Designing a minibinder for a nuclear transport factor 2 family protein from Novosphingobium

Target sequence: MLSSTAKVLFLSSTLAALTLPGLAQAAPATPVSAAAPAAANAAARTQLQARYTELKAAMESRSAPRIKALLAPGFTSTQLSGKTIDADAMVSELAQVPRDPNRHTTTTLGKVTIEGKTAHVEQTMTASATVKAKDGKSHAMELIAVSQDTWINTPKGWLMASTTSEDMTVKGDGKILRHAHIGDPAVRQAANPNGTMGPKMEGR

Starting binder: MSALEKIKEVLKKNMSDDLADFKEIIVAFLNQFENDEKFLKKVLKKLEKAVKEAKKDGKDPSDQLVFYFEELLAYLSS

Predicted structure:
């Protein structure tokens, strides 16, 4: 008797609830306006995921033309240190870094907010690899980086206007070795939010 | 002395001891590139500049070195 009830609840929780919050919305007969913003956001999210896939491939290629084709005029990248660089500087720094084909990287979009032709996207990049110390010991290394990105919808499609680092975690062997968030007092002081003489921008 | 060994010395002198596990994972990571002396020399130059600028500005070099490695790891993960 108890096993039948528990099995029904278990099956319901594994199947129905996780896949439907935005898609299983029962539309009332007429009010399309509430569904229209959700549908428009879902379409934009799908388009932006395709753009992040294109950007990842472009960055991996180290091709300046491919990367810049996905960036808006006036593009900026701002790091937790408060350093802001433009597209030319970012591409130049990337070209100086060797390829690491054994590193596994995924990109996940969090919140996507559409305001006119602008999209605000929370991006999480997770990168993992096994690294070997000189003594032959292996370590699992993981980077988890969160950014707040701005995209502009243009006749050429979505172009990235800015990316700003918000949070970064480095793990070694499953342990958090370093965590930094833009809201931390030390990070906020380093980020120099008032335009004072803060850290110099590298690569300029 | 190799660029990797010089990097280890910069980290030993300038990164606080409470980051010992972070230093260890970063050194293991850089060991993957031990045969890329050109890249390691660029890393070394950036670390030395970060330390020099932090000391000039009265800032803790340890924090600036960590920020640099976090940025480097993000680029390598791209």
């Amino acid at each position: 008797m108890l096993s039948s009830t528990a099995k029904v609840l278990f099956l319901s929780s594994t199947l129905a609830a996780l896949t439907l919050p935005g898609l299983a919305q029962a539309a009332p007969a007429t009010p399309v306006s509430a569904a229209a913003p959700a549908a428009a956001n879902a379409a934009a999210r799908t388009q932006l995921q395709a753009r992040y896939t294109e950007l990842k491939a472009a960055m991996e290629s180290r091709s300046a033309p491919r990367i810049k084709a996905l960036l808006a005029p006036g593009f900026t990248s701002t790091q937790l240190s408060g350093k802001t660089i433009d597209a030319d500087a970012m591409v130049s720094e990337l070209a100086q870094v060797p390829r690491d084909p054994n590193r596994h990287t995924t990109t996940t979009l969090g919140k996507v907010t559409i305001e006119g032709k602008t999209a605000h996207v929370e991006q999480t990049m997770t990168a993992s690899a096994t690294v070997k110390a000189k003594d032959g010991k292996s370590h699992a290394m993981e980077l988890i980086a969160v950014s707040q990105d701005t995209w502009i919808n243009t006749p050429k499609g979505w172009l990235m206007a800015s990316t700003t680092s918000e949070d970064m975690t480095v793990k070694g062997d499953g342990k958090i070795l370093r965590h930094a968030h833009i809201g931390d007092p030390a990070v906020r002081q380093a980020a120099n939010p008032n335009g004072t003489m803060g850290p110099k921008m590298e690569g300029r | 002395m190799s660029a990797l060994e010089k990097i280890k010395e910069v980290l030993k002198k300038n990164m606080s001891d409470d980051l010992a596990d972070f230093k260890e994972i970063i050194v293991a990571f850089l060991n993957q590139f031990e045969n890329d002396e050109k890249f390691l020399k660029k890393v070394l130059k950036k670390l030395e500049k970060a330390v020099k600028e932090a000391k000039k500005d009265g800032k803790d070099p340890s924090d600036q070195l960590v920020f640099y490695f976090e940025e480097l790891l993000a680029y390598l993960s791209s």

All structures and binding effects described here are computed predictions, and none has been measured.

1. How does I26A/K49F/A74V compare with the starting design? It ranks about level, so the start remains the reference, the design to beat. On the binder's fourth helix, Val74 rests against the target's Met125, which alanine only grazed, but binder Ser77 loses that same methionine, so one contact may simply replace another. Ala26 and Phe49, on helices 2 and 3, have no lasting hold on the target.

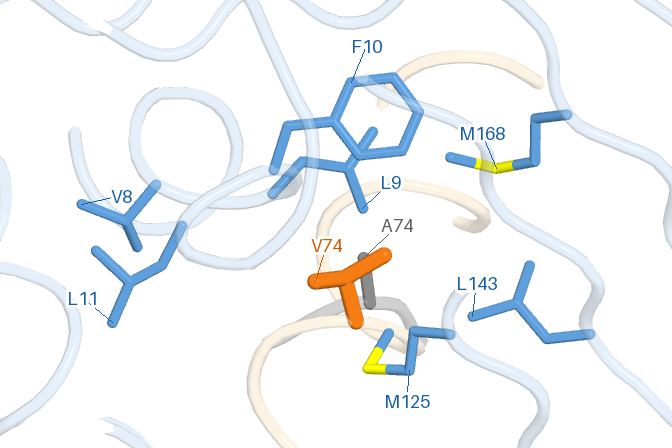
A74V near target Met125, Leu143 and Met168, with the old side chain gray, the new one orange and target residues blue. The close-ups each come from a single predicted structure, whose polar contacts are dashed; only those that persist from model to model count as bonds in the text.

2. What comes of D21G/K42H/E71L? The ranking hardly moves, and the swaps are dropped. His42 gains a hydrogen bond to the target's Glu93 and lies against its Gln96, while Leu71 meets target Gln79 as glutamate did. Position 21 only brushes target Leu177 either way. The binder also settles differently, and its new contacts bring no net predicted benefit.

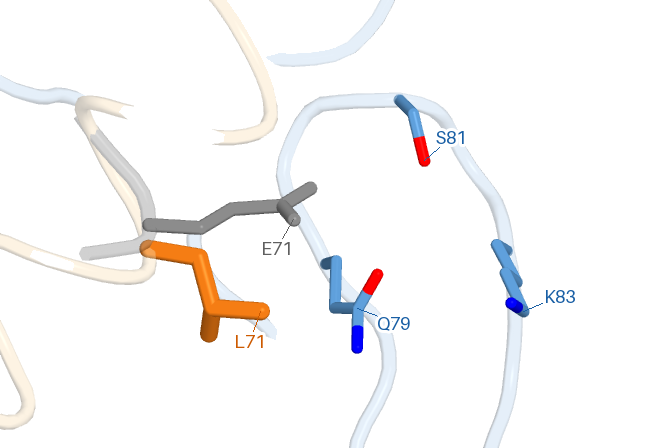
E71L with target Gln79, Ser81 and Lys83.

3. What does V66S do on helix 4? This variant ranks better and becomes the reference. Both valine and serine lie against the target's Arg178, but nearby binder Asp63 now forms a salt bridge to it. A small polar side chain plausibly suits this charged neighbor better than a branched, greasy one. The bridge is unlikely to be the whole explanation, since it also appeared in variant 1 without a gain.

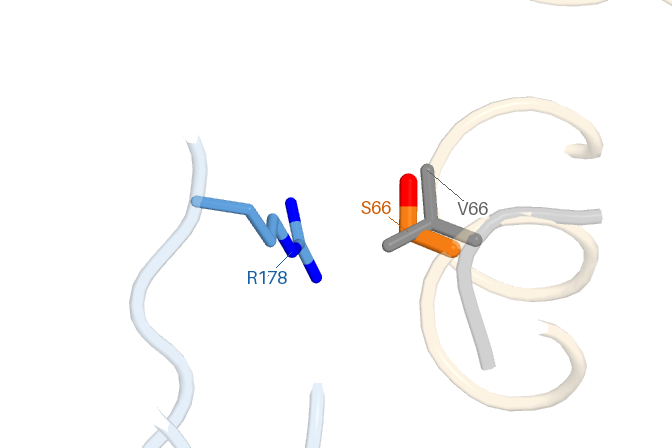
V66S beside target Arg178.

4. How does L19I/F22L/F39L fare? It ranks far worse and is discarded. No binding arrangement can be predicted with confidence, so only the old contacts offer clues. Phe22 on helix 2 lay across the target's Val170, Leu177 and Arg178, Phe39 on helix 3 met its Pro98, and the loop residue Leu19 was marginal. Shrinking two aromatic rings may remove important nonpolar surface, though no single swap can be blamed.

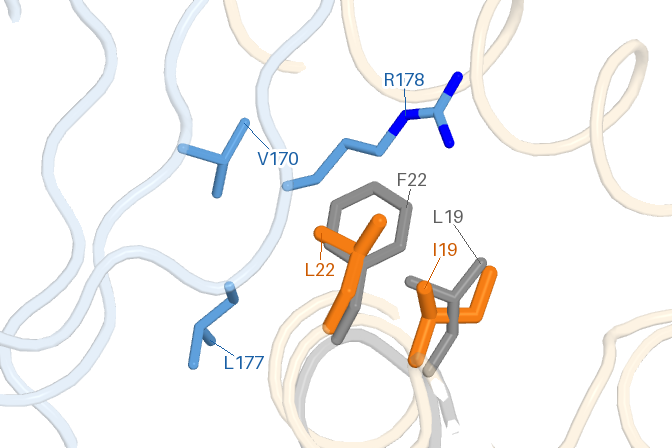
F22L and L19I laid onto the earlier design's pose, near target Val170, Leu177 and Arg178.

5. What follows from E71Q on helix 4? The variant ties with the reference and is set aside. Glutamine keeps the contact with target Gln79 but gives up glutamate's hydrogen bond to target Ser165. Neither that bond nor the negative charge appears essential.

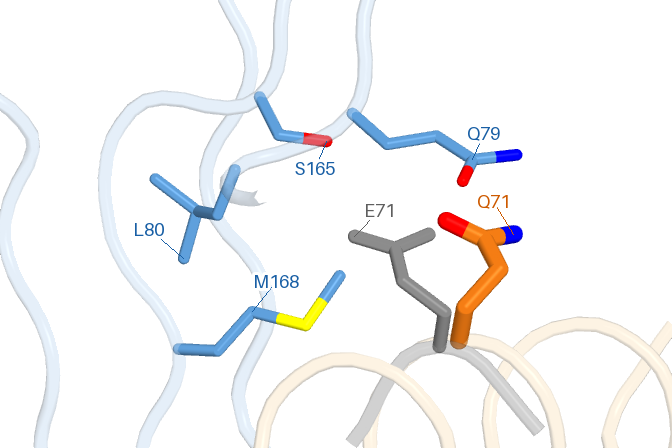
E71Q among target Gln79, Leu80, Ser165 and Met168.

6. Where does K8E/F29A/Q64Y land? It ranks better, and all three swaps join Ser66 in the new reference. On helix 1, Glu8 forms a salt bridge with the target's Lys134, a like charge to the lysine it replaces. On helix 2, Ala29 keeps target Met141 while giving up the ring's contacts with Arg103 and Val131. Tyr64 finds no regular partner. Charge pairing or relief of crowding could each help, but this variant cannot separate them.

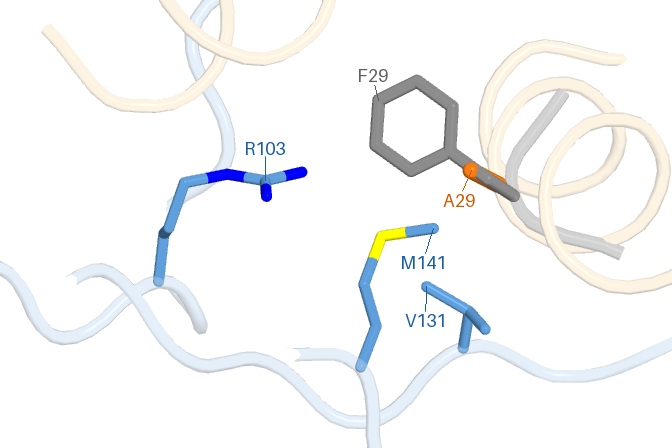
F29A facing target Arg103, Val131 and Met141.

7. What is the effect of A29V/N31Y/E71Q? The ranking is essentially unchanged, and the reference stands. Val29 only skims the target. Tyr31 lies along the target's Ala133 and Lys134 but loses asparagine's hydrogen bond to the Lys132 backbone, and the binder's Glu8 salt bridge disappears. Added ring surface may offset those polar losses. Gln71 still meets target Gln79.

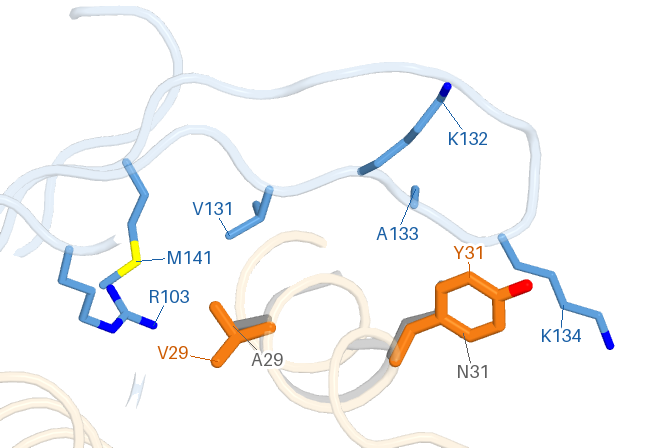
N31Y and A29V with target Val131, Lys132, Ala133, Lys134 and Met141.

8. How does A29F/Y75N/L76W rank? It comes out roughly even and is not kept. On helix 4, Trp76 trades target Val97 for a broad patch including Ala127, Ala129 and Met141, with hydrogen bonds to Asp100 and Arg103. Asn75, however, loses tyrosine's contacts with target Leu94 and Val97 and its hydrogen bond to Glu93. Phe29 regains target Val131. Gains and losses may cancel, leaving tryptophan's own worth unknown.

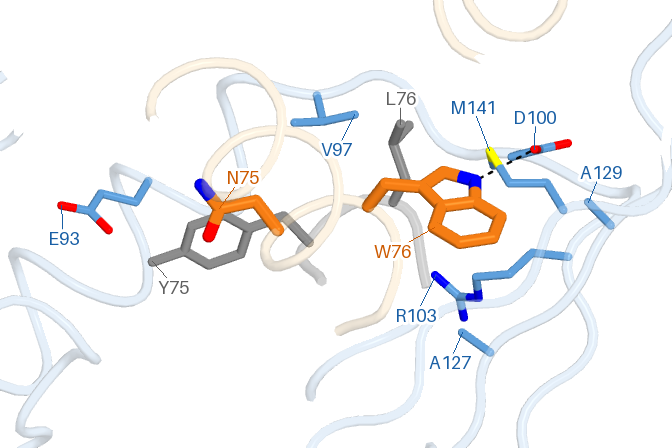
L76W and Y75N near target Glu93, Val97, Asp100, Arg103 and Met141.

9. What happens with L19F/N31Y/A74K? It ranks neither better nor worse, so the reference carries on. Lys74 stretches along the target's Leu143, Ala145 and Met168 and hydrogen-bonds to Ser165, as suits a greasy stem with a polar tip. Phe19 reaches target Arg178. Tyr31 again gives up the backbone hydrogen bond and the Glu8 bridge again vanishes, possibly offsetting the additions.

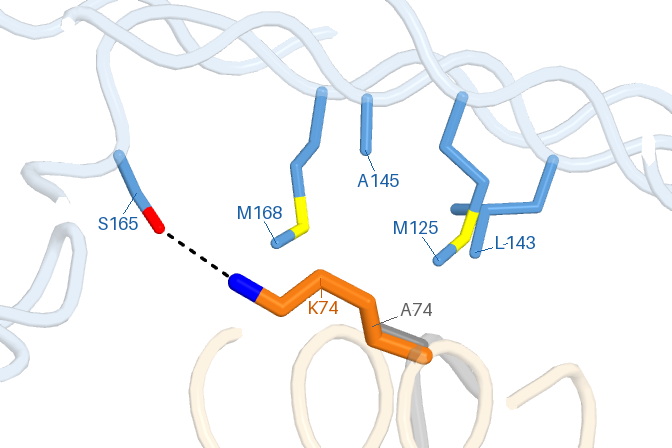
A74K among target Met125, Leu143, Ala145, Ser165 and Met168.

10. What does E24M/A29Q/L76I yield? Its rank is much the same, and it is left behind. Met24 leans on the target's His139. Gln29 hydrogen-bonds to target Arg103 while touching Val131 and Met141, so a longer, flexible side chain can fit here. Ile76 retains target Val97 and adds a main-chain hydrogen bond with Asp100. The contacts do not explain why these additions bring no gain.

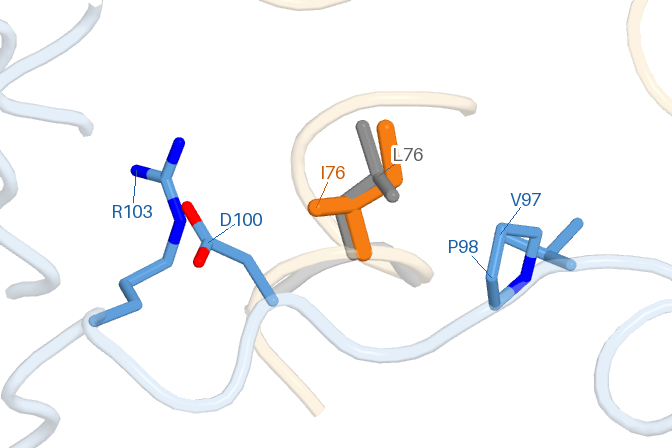
L76I with target Val97, Pro98, Asp100 and Arg103.

11. How does S78Q play out at the binder's C-terminus? The result is a draw, and serine stays. Glutamine preserves the contact with target Met59 and the backbone hydrogen bond to Arg62, and extends to Leu94. Meanwhile binder Tyr75 loses its hydrogen bond to target Glu93 and Leu72 loses Val97, suggesting a rearrangement without net profit.

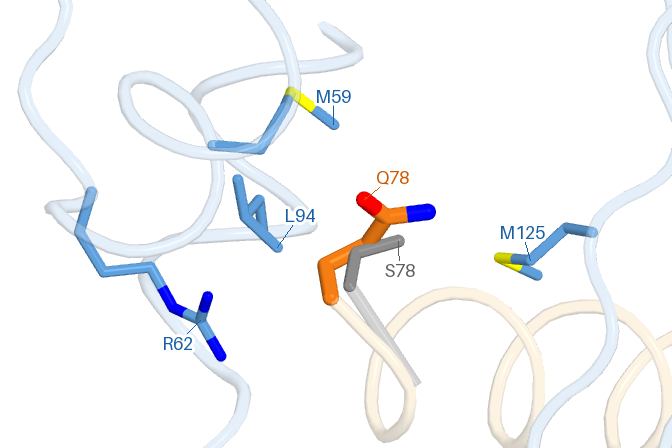
S78Q near target Met59, Arg62, Leu94 and Met125.

12. Where does E8A/F67Y/Y75F stand? It ranks alongside the reference, which is retained. Ala8 cannot bridge to the target's Lys134, so that pairing seems dispensable, at least in this combination. Tyr67 keeps target Ser81 and exchanges Val187 for Leu80. Phe75 lacks the hydroxyl that bonded to target Glu93 but covers Met90, Leu94 and Val97, hinting that the ring is the useful part.

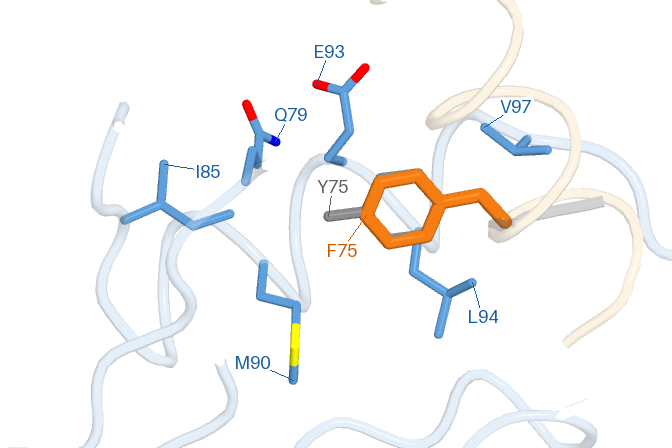
Y75F against target Met90, Glu93, Leu94 and Val97.

13. What does L76I do by itself? The ranking holds steady, and leucine is kept. As in variant 10, isoleucine touches target Val97 and makes the main-chain hydrogen bond with Asp100. Elsewhere, the binder loses contacts with the target's Lys175, Val131 and Met125. The two nonpolar isomers look interchangeable overall.

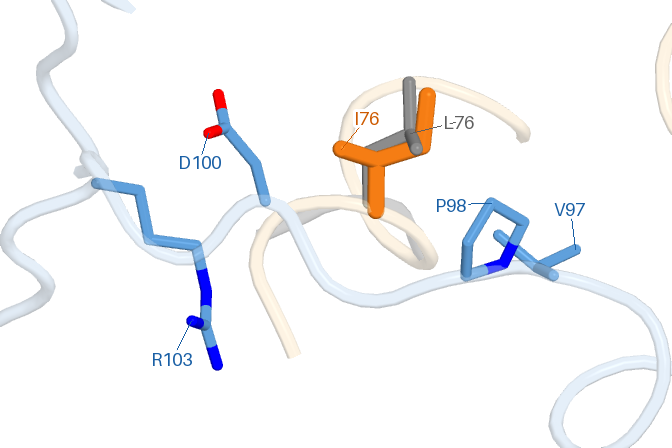
L76I alone, beside target Val97, Pro98, Asp100 and Arg103.

14. And D21G by itself, on helix 2? It makes no clear difference to the rank and is not adopted. Glycine forfeits aspartate's salt bridge to target Lys175 and most of its contact with Leu177, and the binder repositions. As with Glu8, a salt bridge can go at little predicted cost, perhaps because water competes for such charges.

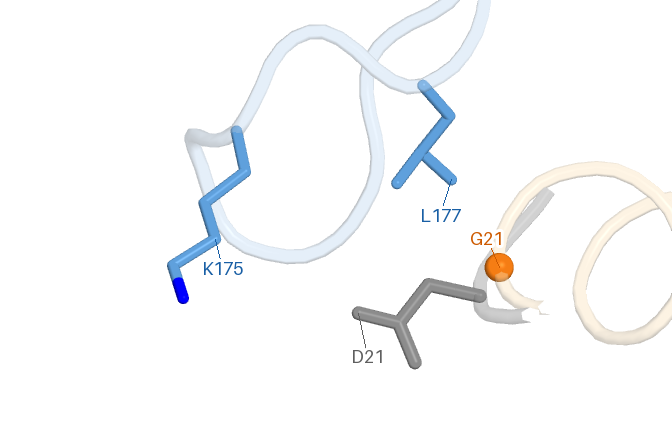
D21G near target Lys175 and Leu177.

15. What about A29F alone? It ranks worse, so alanine stays. The ring adds target Val131 to the Met141 contact, but binder Ile25 loses Val131, and Phe39 and Phe67 lose the target's Val97 and Ser81. The bulky ring may disturb how the other side chains seat. This suggests that F29A contributed in variant 6, and that the accompanying swaps masked phenylalanine's cost in variant 8.

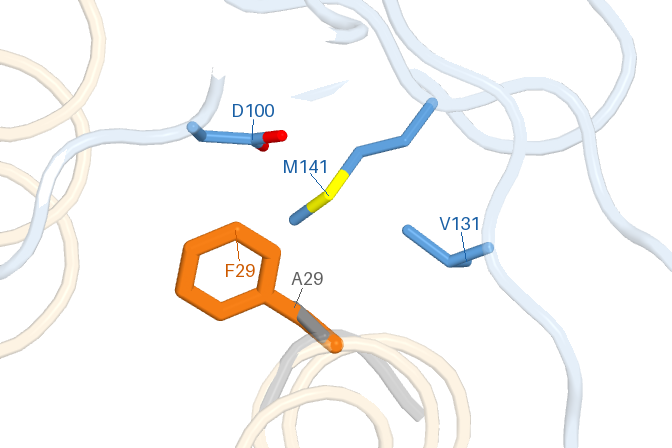
A29F with target Asp100, Val131 and Met141.

16. What does K59R bring to the loop before helix 4? It ranks on a par with the reference and is not taken up. Lysine had no persistent partner, whereas arginine lies against the target's Gln189 and hydrogen-bonds to its backbone. This contact may be too peripheral to matter.

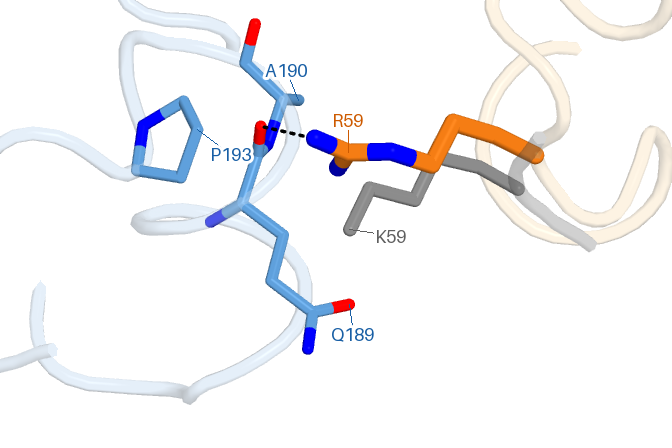
K59R near target Gln189, Ala190 and Pro193.

The best design overall is variant 6, carrying K8E/F29A/Q64Y/V66S. It ranks far better than the start, and its interface is predicted with confidence.

Final binder: MSALEKIEEVLKKNMSDDLADFKEIIVAALNQFENDEKFLKKVLKKLEKAVKEAKKDGKDPSDYLSFYFEELLAYLSS

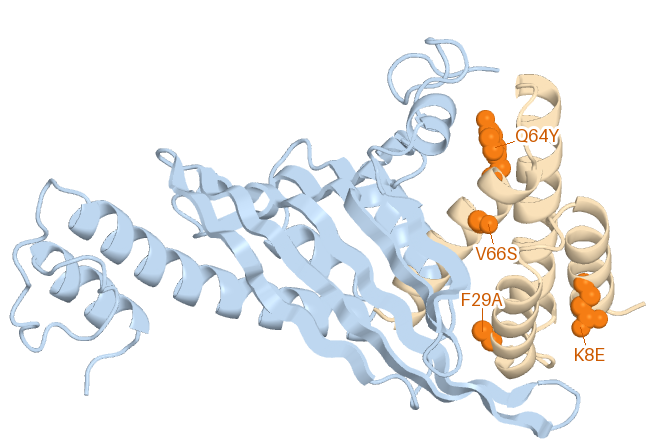
The whole final complex, with the target pale blue, the binder pale orange and side chains that differ from the start as orange spheres.

The predictions favor a largely nonpolar interface carried by binder helices 2 and 4, with help from helix 3. Phe22 covers the target's Val170 and Leu177, while Ile25 and Leu73 meet its Met141. Phe33, Phe39, Leu72 and Leu76 gather around target Val97 and Pro98. Aromatic rings are best retained at 22 and 39, although they were only changed together, along with position 19. Either phenylalanine or tyrosine appears acceptable at 67 and 75, and leucine or isoleucine at 76.

Two positions favor less bulk. Serine is preferred to valine at 66, beside the target's Arg178, which also pairs with binder Asp63 and Glu70. Alanine is preferred to phenylalanine at 29, facing target Met141, with valine and glutamine tolerated in combinations. Positions 21, 59, 71 and 78 accept the alternatives tried, and the Glu8 salt bridge looks optional.

The modelled results argue against trimming Phe22 and Phe39 together, placing phenylalanine at 29, or assuming that extra contacts mean tighter binding, since many left the ranking where it was.